# Minibinder variants against endoribonuclease L-PSP

The target was endoribonuclease L-PSP from Acetobacteraceae.

Target sequence: MNNVRLSKTLLSAGTLALVAATTAMPLVAKAETGIVRHAEGDFPISTSIEVPAGASTIYLSGMGAPVQDKTAPPKSLEAYGDTQTQTLASLQRIEAELKKLNLTMGDVVQMHIYMVADPRTKQLDFAGMMKAYTQYFGTAKQPNLPVRSAFAVAQLANPGWLIEIEVTAVRAPKK

Starting binder sequence: GKPPRVEYLLKDGKSVEVKYADRVEDLEKIELDFLEDGKEYLAFFFDEDGQLFKIKQFRKQPQ

Folding the sequences together gives this model.
Amino acid sequence: MNNVRLSKTLLSAGTLALVAATTAMPLVAKAETGIVRHAEGDFPISTSIEVPAGASTIYLSGMGAPVQDKTAPPKSLEAYGDTQTQTLASLQRIEAELKKLNLTMGDVVQMHIYMVADPRTKQLDFAGMMKAYTQYFGTAKQPNLPVRSAFAVAQLANPGWLIEIEVTAVRAPKK
Amino acid sequence: GKPPRVEYLLKDGKSVEVKYADRVEDLEKIELDFLEDGKEYLAFFFDEDGQLFKIKQFRKQPQ
């Protein structure tokens, strides 16, 4: 009996993270920047993040995917791709914007993922979103995990979008 | 429902293999001899309702 069926009940809304109750070990990631991140279990998000006084807060606008296939009908699903493709493209846009500010994905402290059900399955593709997310977060090269919510919305401003991602980053205080 | 499964992915998100078990608790008992030693993987675990409930990152140990 791995993980109580609580996750199924929570996931009936089609949006939510797993409950991993088997080995809840306290993890404290000590940061050189004074930013302290707490995570529990095997799911790659932080449960809380403490930001020290004097840090700058950088808010990015929500970002969806740019057109992935210019030969497809405008604003269509085919033009933007599936949830995994769109999530990867949105994260690439976010990484590029952070780079302009001399920041990295490792500086992200908060993330909101706005999801629309895939019209072909009528289900949120949470696994597809996570396959793209885990390329940027919780890797050996970038271990820093943001606090995060992911949930369904009825529609995004671009009707071809299945994903829009909004992040907040911090710049550590100057010493 | 569907049989519980685990999908193994490379760190770039490409699926490498899918394995099934009779019960969720058996998914972590599957031998990993089909994975290449020394490479990093993600394991995505799905329950009987097809819901993703666990993600693990690991490096395959040399045999």

Every structure and outcome here reflects a computed prediction of the interface, not a laboratory measurement.

1. The mutation p.Lys11Pro replaced a binder loop lysine that only grazed target Gln135. The mutant was predicted to bind worse than the starting design, which remained the baseline. It could not be placed reliably on the target. Proline restricts the backbone and may have altered the loop in this sequence, but the lysine's marginal contact did not explain the result.

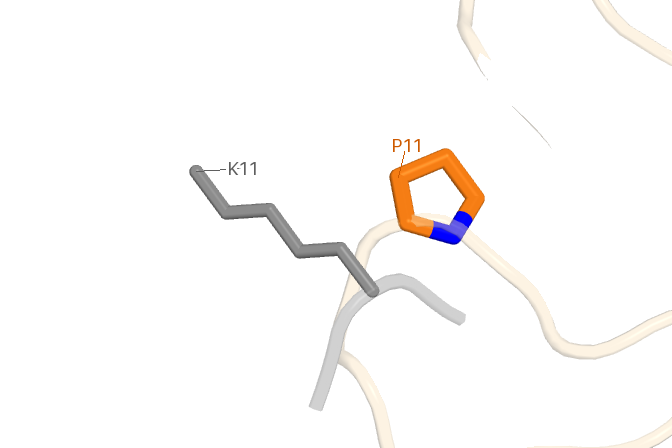
Binder mutation p.Lys11Pro, with the old side chain gray and the new one orange; target residues, blue in close-ups, are too distant to appear here. Only one of the repeated predictions is pictured each time, with dashes for its possible hydrogen bonds; the text counts only contacts that most of the models share.

2. In p.Phe44Trp, the residue replaced lay on the binder's third strand and rested against Met130 and Lys131 of a target helix. Predicted binding was weaker, and Phe44 was kept. No dependable binding geometry emerged. Tryptophan is also aromatic, so the likely difficulty was fitting its larger ring system against the helix.

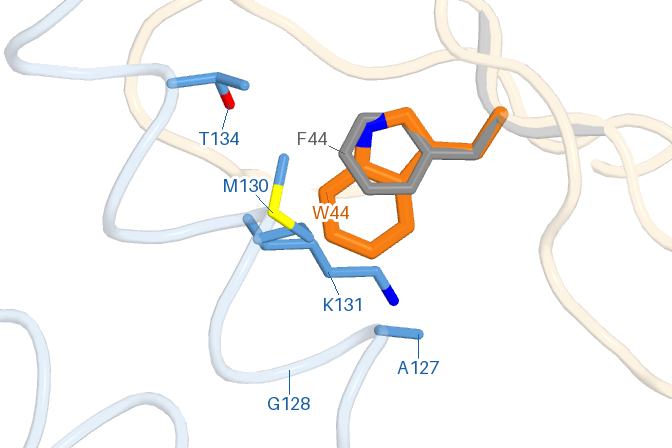
Binder mutation p.Phe44Trp, with target Ala127, Met130, Lys131 and Thr134.

3. The mutation p.Leu52Ala shortened a binder loop leucine that lay against target Phe126 and Met130. This gave a poorer predicted binder, and the baseline stood. The mutant's position on the target was uncertain. Alanine's methyl group probably could not reach the hydrophobic surface that leucine had covered.

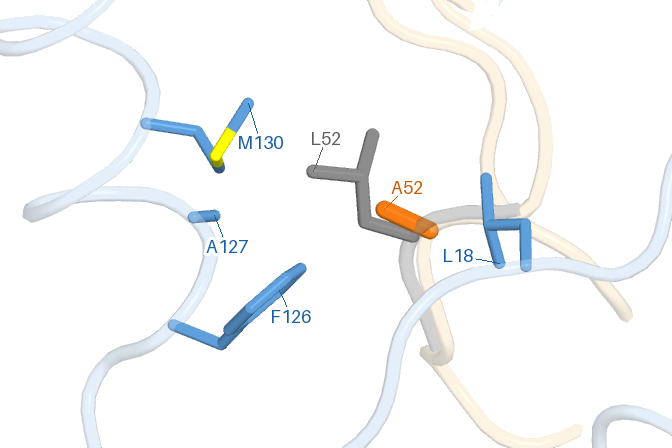
Binder mutation p.Leu52Ala, with target Leu18, Phe126, Ala127 and Met130.

4. On the binder's fourth strand, p.Phe53Met replaced a ring that had no consistent contact with the target. Predicted binding was about the same, and the mutation was not kept. The binder shifted on the target, but methionine found no partner either, suggesting that this side chain lay outside the interface despite adjoining binder Leu52.

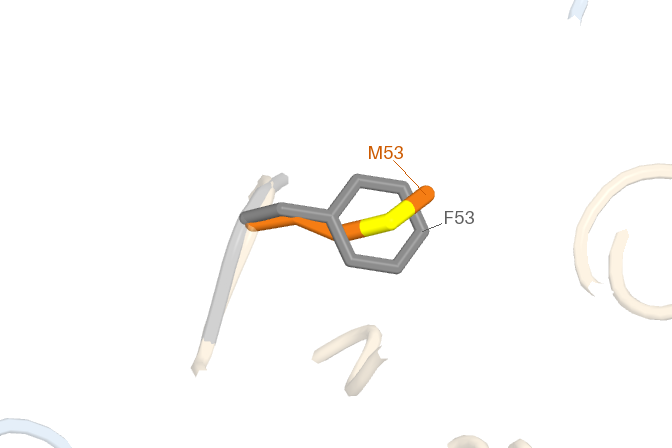
Binder mutation p.Phe53Met, with no target residue near enough to show.

5. The mutation p.Ser15Val replaced a small polar residue in a binder loop, also without a stable target contact. The modelled interaction became much stronger, and this mutant became the baseline. Val15 itself only brushed target Lys131, but the binder repositioned and its Ile55 gained a backbone-to-backbone hydrogen bond with target Asp42. The benefit was probably indirect: β-branched valine favors an extended backbone and may have steadied this part of the binder.

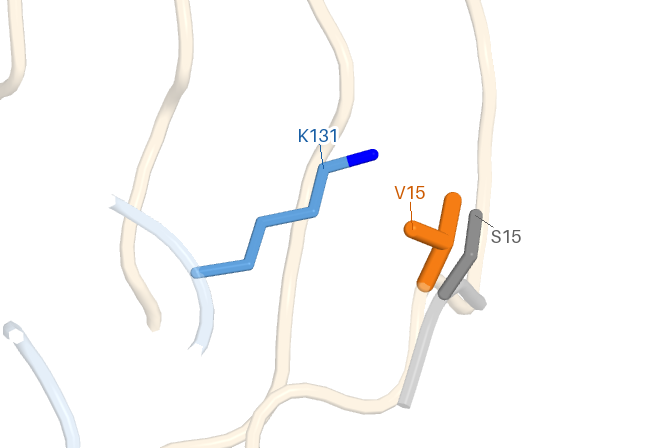
Binder mutation p.Ser15Val, with target Lys131.

6. With p.Gly13Met, a long side chain was added where a binder loop glycine lightly touched target Gln84, Lys131 and Gln135. Predicted binding hardly changed, so Gly13 stayed. In a shifted arrangement, methionine nestled against target Gln84, Leu88, Lys131, Ala132 and Gln135. The backbone hydrogen bond to target Gln135 passed from binder Asp12 to binder Lys11. The added packing may have been offset by the cost of rearranging the loop.

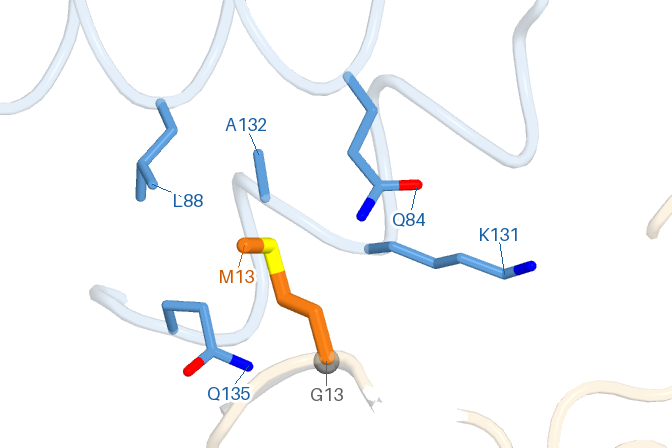
Binder mutation p.Gly13Met, with target Gln84, Leu88, Lys131, Ala132 and Gln135.

7. The mutation p.Ile55Asn altered the binder's fourth strand, where isoleucine contacted target Phe43, Pro44 and Met130 and shared a backbone hydrogen bond with target Asp42. The mutant was predicted to bind far worse and was dropped. Its contacts could not be assigned with confidence. A polar amide is costly to bury among nonpolar groups, which probably made asparagine a poor match for this patch.

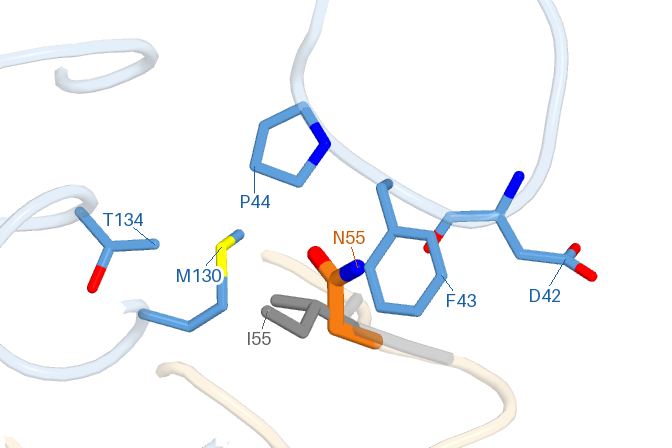
Binder mutation p.Ile55Asn, with target Asp42, Phe43, Pro44 and Met130.

8. In p.Gly13Ser, a small hydroxyl-bearing residue replaced the binder glycine that skimmed target Gln84, Lys131 and Gln135. The modelled interaction stayed about level, and the baseline was retained. Serine lay against target Lys131 and hydrogen-bonded to that residue's backbone and to target Gln135. However, the binder moved and its Asp12 lost the backbone hydrogen bond to target Gln135, so the gains and the loss may have cancelled.

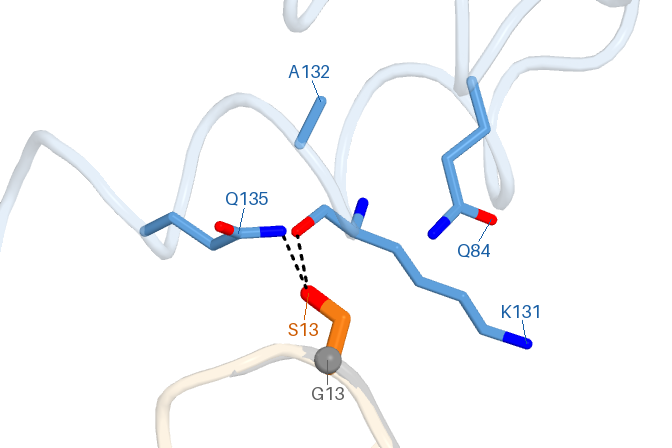
Binder mutation p.Gly13Ser, with target Gln84, Lys131, Ala132 and Gln135.

9. The mutation p.Asp12Asn removed the charge from a binder loop residue whose backbone hydrogen-bonded to target Gln135. It was expected neither to help nor to hurt, and was not adopted. Asparagine kept the bond through a shift in the binder's position, plausibly because a main-chain interaction depends little on side-chain charge.

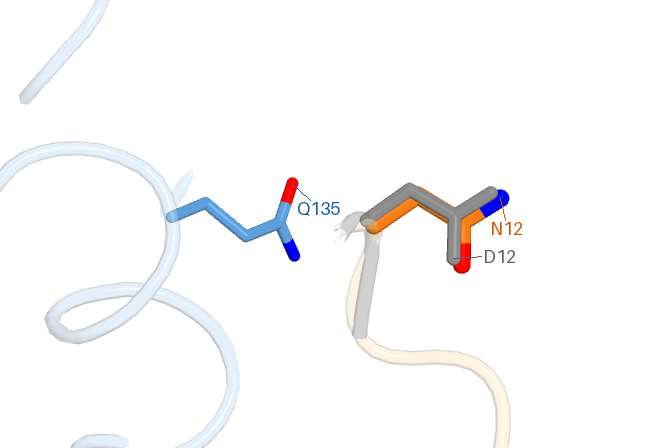
Binder mutation p.Asp12Asn, with target Gln135.

10. With p.Ile55His, an imidazole ring replaced the binder side chain that sat against target Phe43, Pro44 and Met130, beside the backbone bond to target Asp42. Predicted binding was much weaker, and Ile55 was retained. No reliable complex was obtained. Histidine is flat and, like asparagine, polar, so both results suggested that this patch preferred an aliphatic side chain.

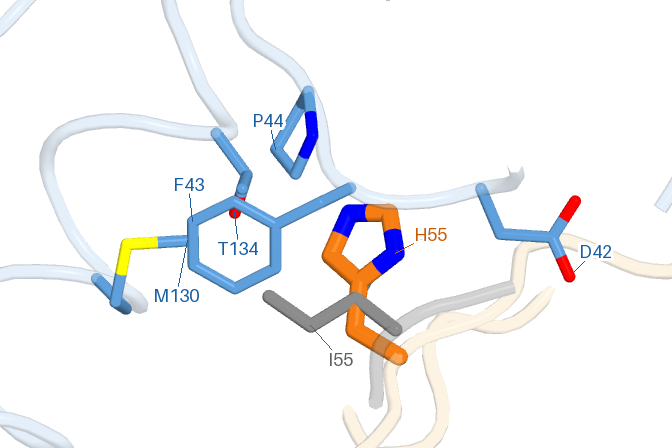
Binder mutation p.Ile55His, with target Asp42, Phe43, Pro44 and Met130.

11. The mutation p.Leu52Ile swapped in an isomer of the binder leucine, which in this baseline contacted target Phe43, Phe126, Ala127 and Met130. The result was a far poorer predicted binder, and it was set aside. Its placement on the target was unresolved. Isoleucine keeps the size and hydrophobicity but branches closer to the backbone. Taken with the alanine mutant, this suggested that the site needed leucine's particular reach and shape.

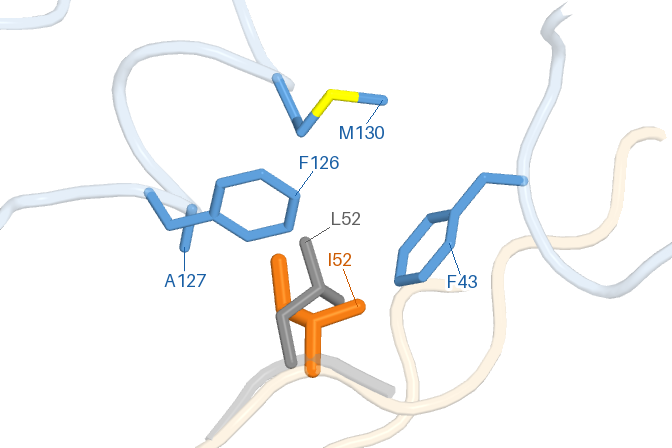
Binder mutation p.Leu52Ile, with target Phe43, Phe126, Ala127 and Met130.

12. The mutation p.Lys11Pro was made on the Val15 baseline, where binder Lys11 had only a glancing contact with target Gln135. The mutant was predicted to bind better and became the baseline. Pro11 lightly touched target Thr134 and Gln135, and a shift brought binder Leu42 against target Thr134. The same mutation had weakened predicted binding in mutant 1, which differed only in having Ser15. A stiffer loop may therefore have been useful only in the arrangement that Val15 supported.

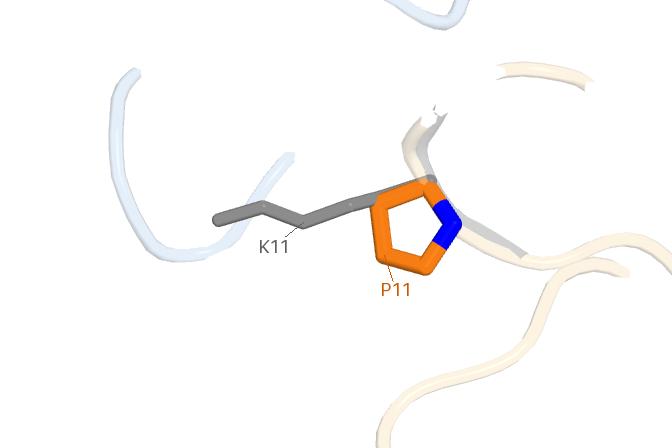
Binder mutation p.Lys11Pro, with no target residue near enough to show.

13. At the binder's C terminus, p.Gln63Leu replaced a glutamine that grazed target Ser12 and Ala13. Predicted binding was essentially unchanged, and Gln63 stayed. The binder shifted, and leucine made no lasting target contact. A chain end is often mobile, which may have left the added hydrophobic group little chance to pack.

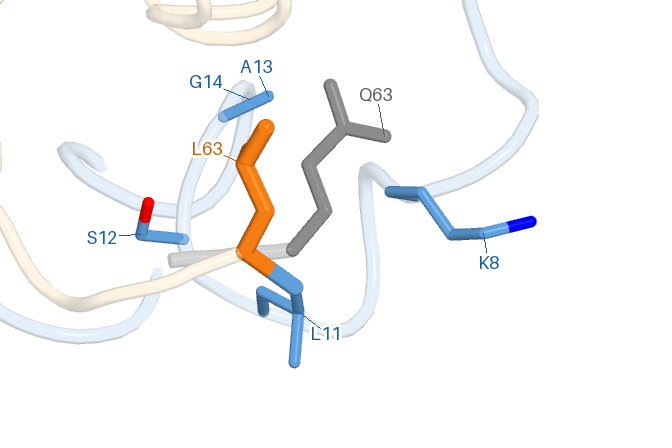
Binder mutation p.Gln63Leu, with target Lys8, Leu11, Ser12 and Ala13.

14. The mutation p.Lys56His changed a residue on the binder's fourth strand that had no persistent target partner. The mutant was a comparable predicted binder and was not carried forward. Histidine also stayed unengaged as the binder shifted. Neighboring side chains on a strand point in opposite directions, which probably explained why this position was more tolerant than binder position 55.

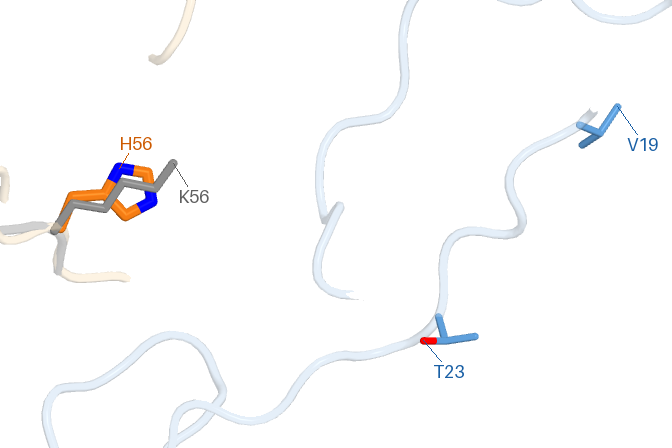
Binder mutation p.Lys56His, with target Val19 and Thr23.

15. In p.Gln61Glu, a negative charge was introduced in the binder's tail, where glutamine made no regular contact with the target. The modelled interaction was about as strong as before, and the baseline stood. After a shift, glutamate just reached target Leu6, a nonpolar residue unlikely to offer a carboxylate much.

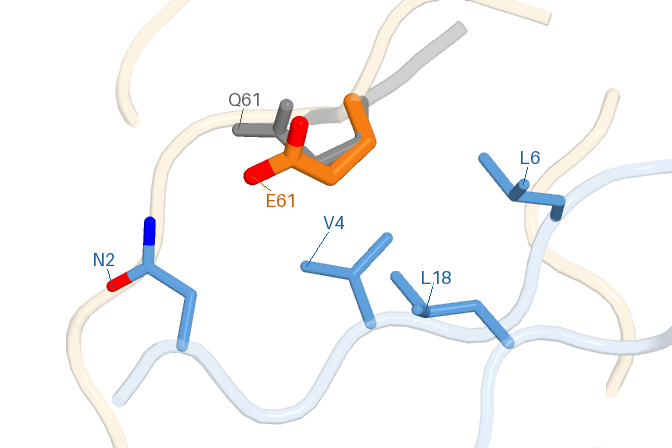
Binder mutation p.Gln61Glu, with target Asn2, Val4, Leu6 and Leu18.

16. The mutation p.Glu31Pro replaced a binder loop glutamate that lacked any sustained target contact. Predicted binding remained similar, so Glu31 was kept. The binder's placement changed, but proline did not engage the target. Stiffening this loop apparently had little bearing on the interface.

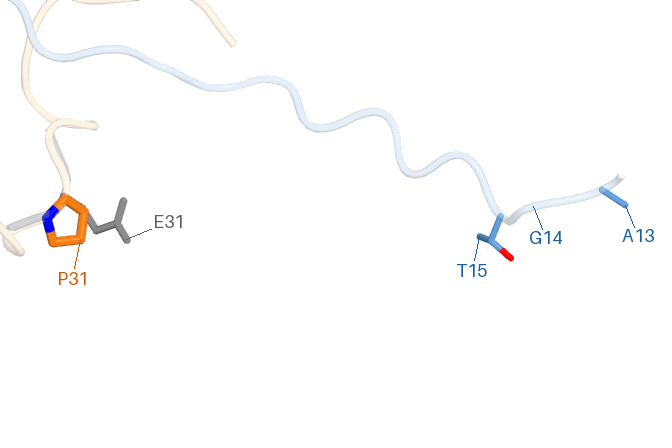
Binder mutation p.Glu31Pro, with target Ala13, Gly14 and Thr15.

17. With p.Pro62Ile, the binder's tail lost a proline that had no settled contact with the target. The mutant was predicted to bind about equally well and was not retained. Isoleucine likewise found no partner, although the binder moved. As at binder positions 61 and 63, the tail seemed to contribute little.

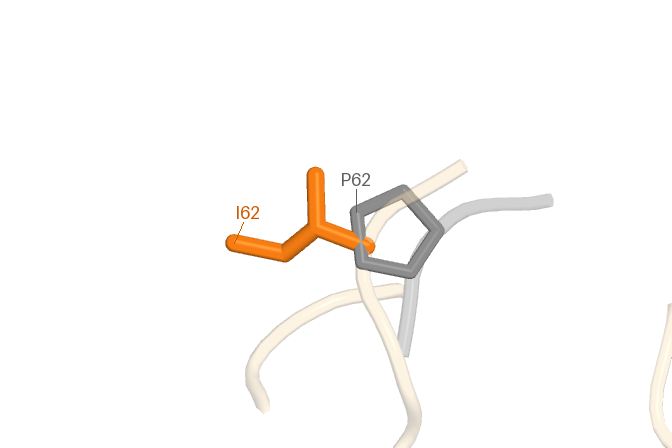
Binder mutation p.Pro62Ile, with no target residue near enough to show.

18. The mutation p.Ile55Val trimmed a carbon from the binder residue that lay against target Phe43, Pro44 and Met130 and bonded to the backbone of target Asp42. Predicted binding was about the same, and Ile55 remained in the baseline. Despite a shift, valine preserved both the packing and the hydrogen bond. Unlike asparagine and histidine, it is nonpolar and β-branched, properties that appeared to matter more here than exact length.

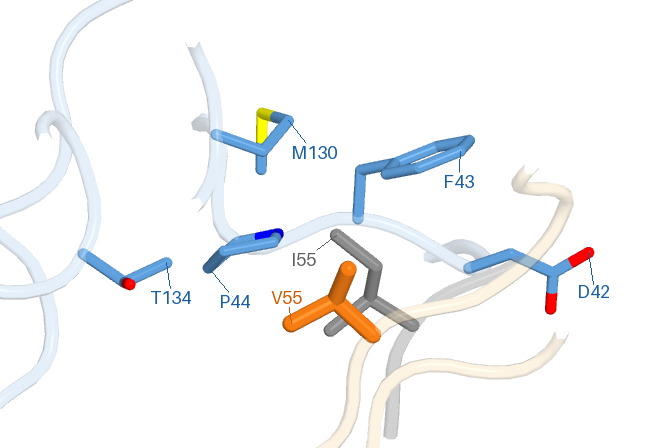
Binder mutation p.Ile55Val, with target Asp42, Phe43, Pro44 and Met130.

19. On the binder's fourth strand, p.Arg59Ile replaced an arginine in faint contact with target Leu18. Predicted binding was stronger, and the mutation joined the baseline. Ile59 made no consistent target contact, but the binder shifted and its Glu40 came to rest on target Thr139. Isoleucine's preference for strands may have steadied the sheet, though its own contacts did not explain the gain.

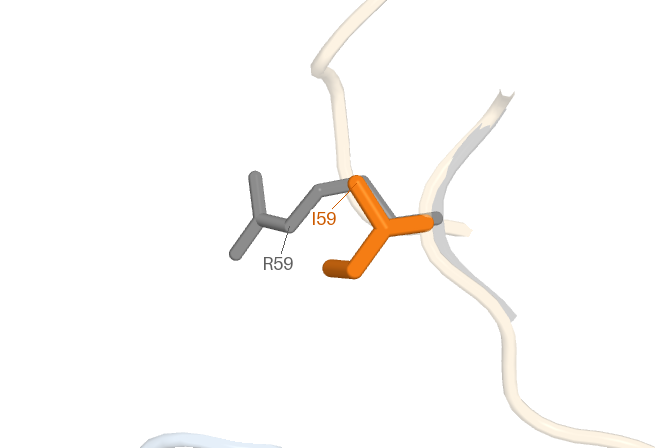
Binder mutation p.Arg59Ile, with no target residue near enough to show.

The best design in the series was mutant 19, carrying p.Lys11Pro + p.Ser15Val + p.Arg59Ile. It was predicted to bind far better than the starting design, and its interface was modelled with confidence.

Final binder sequence: GKPPRVEYLLPDGKVVEVKYADRVEDLEKIELDFLEDGKEYLAFFFDEDGQLFKIKQFIKQPQ

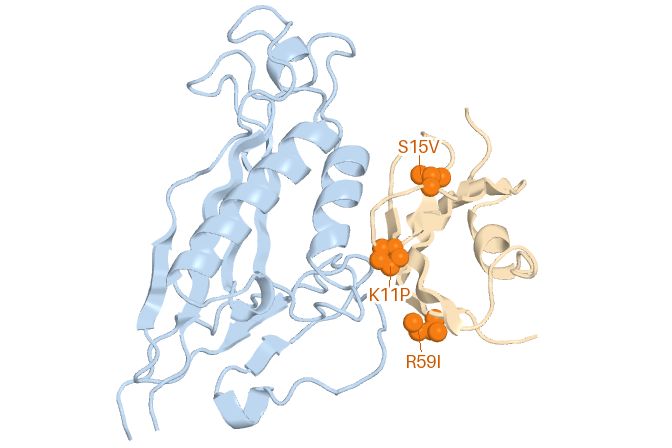
The whole final complex, with the target pale blue, the binder pale orange and the side chains changed by p.Lys11Pro + p.Ser15Val + p.Arg59Ile as orange spheres.

Overall, the predictions favored a closely fitted hydrophobic surface against the target helix around Met130 and the target loop containing Phe43 and Pro44. Binder position 44, against target Met130, Lys131 and Thr134, favored phenylalanine. Binder position 52, against target Phe43, Phe126, Ala127 and Met130, favored leucine. Binder position 55 accepted isoleucine or valine, with its backbone hydrogen-bonded to that of target Asp42.

The surrounding contacts in the final model were not tested by mutation. Binder Glu7 formed a salt bridge with target Lys131, against which binder Leu9 also packed. Binder Leu42, Phe46 and Lys54 lay against target Thr134, Ala127 and Asp42, respectively. Binder Glu40 contacted target Thr139 and Ala140 and hydrogen-bonded to the latter's backbone.

Beyond that surface, the predictions favored binder Val15, Ile59 and, once Val15 was present, Pro11. All three restrict the backbone and touched the target little, so they probably acted through the binder's shape and placement. Extra contacts at binder position 13 and changes to the tail brought no predicted benefit. The changes the predictions argued against were proline at binder position 11 alongside Ser15, a larger ring at 44, a shortened or β-branched side chain at 52, and a polar one at 55.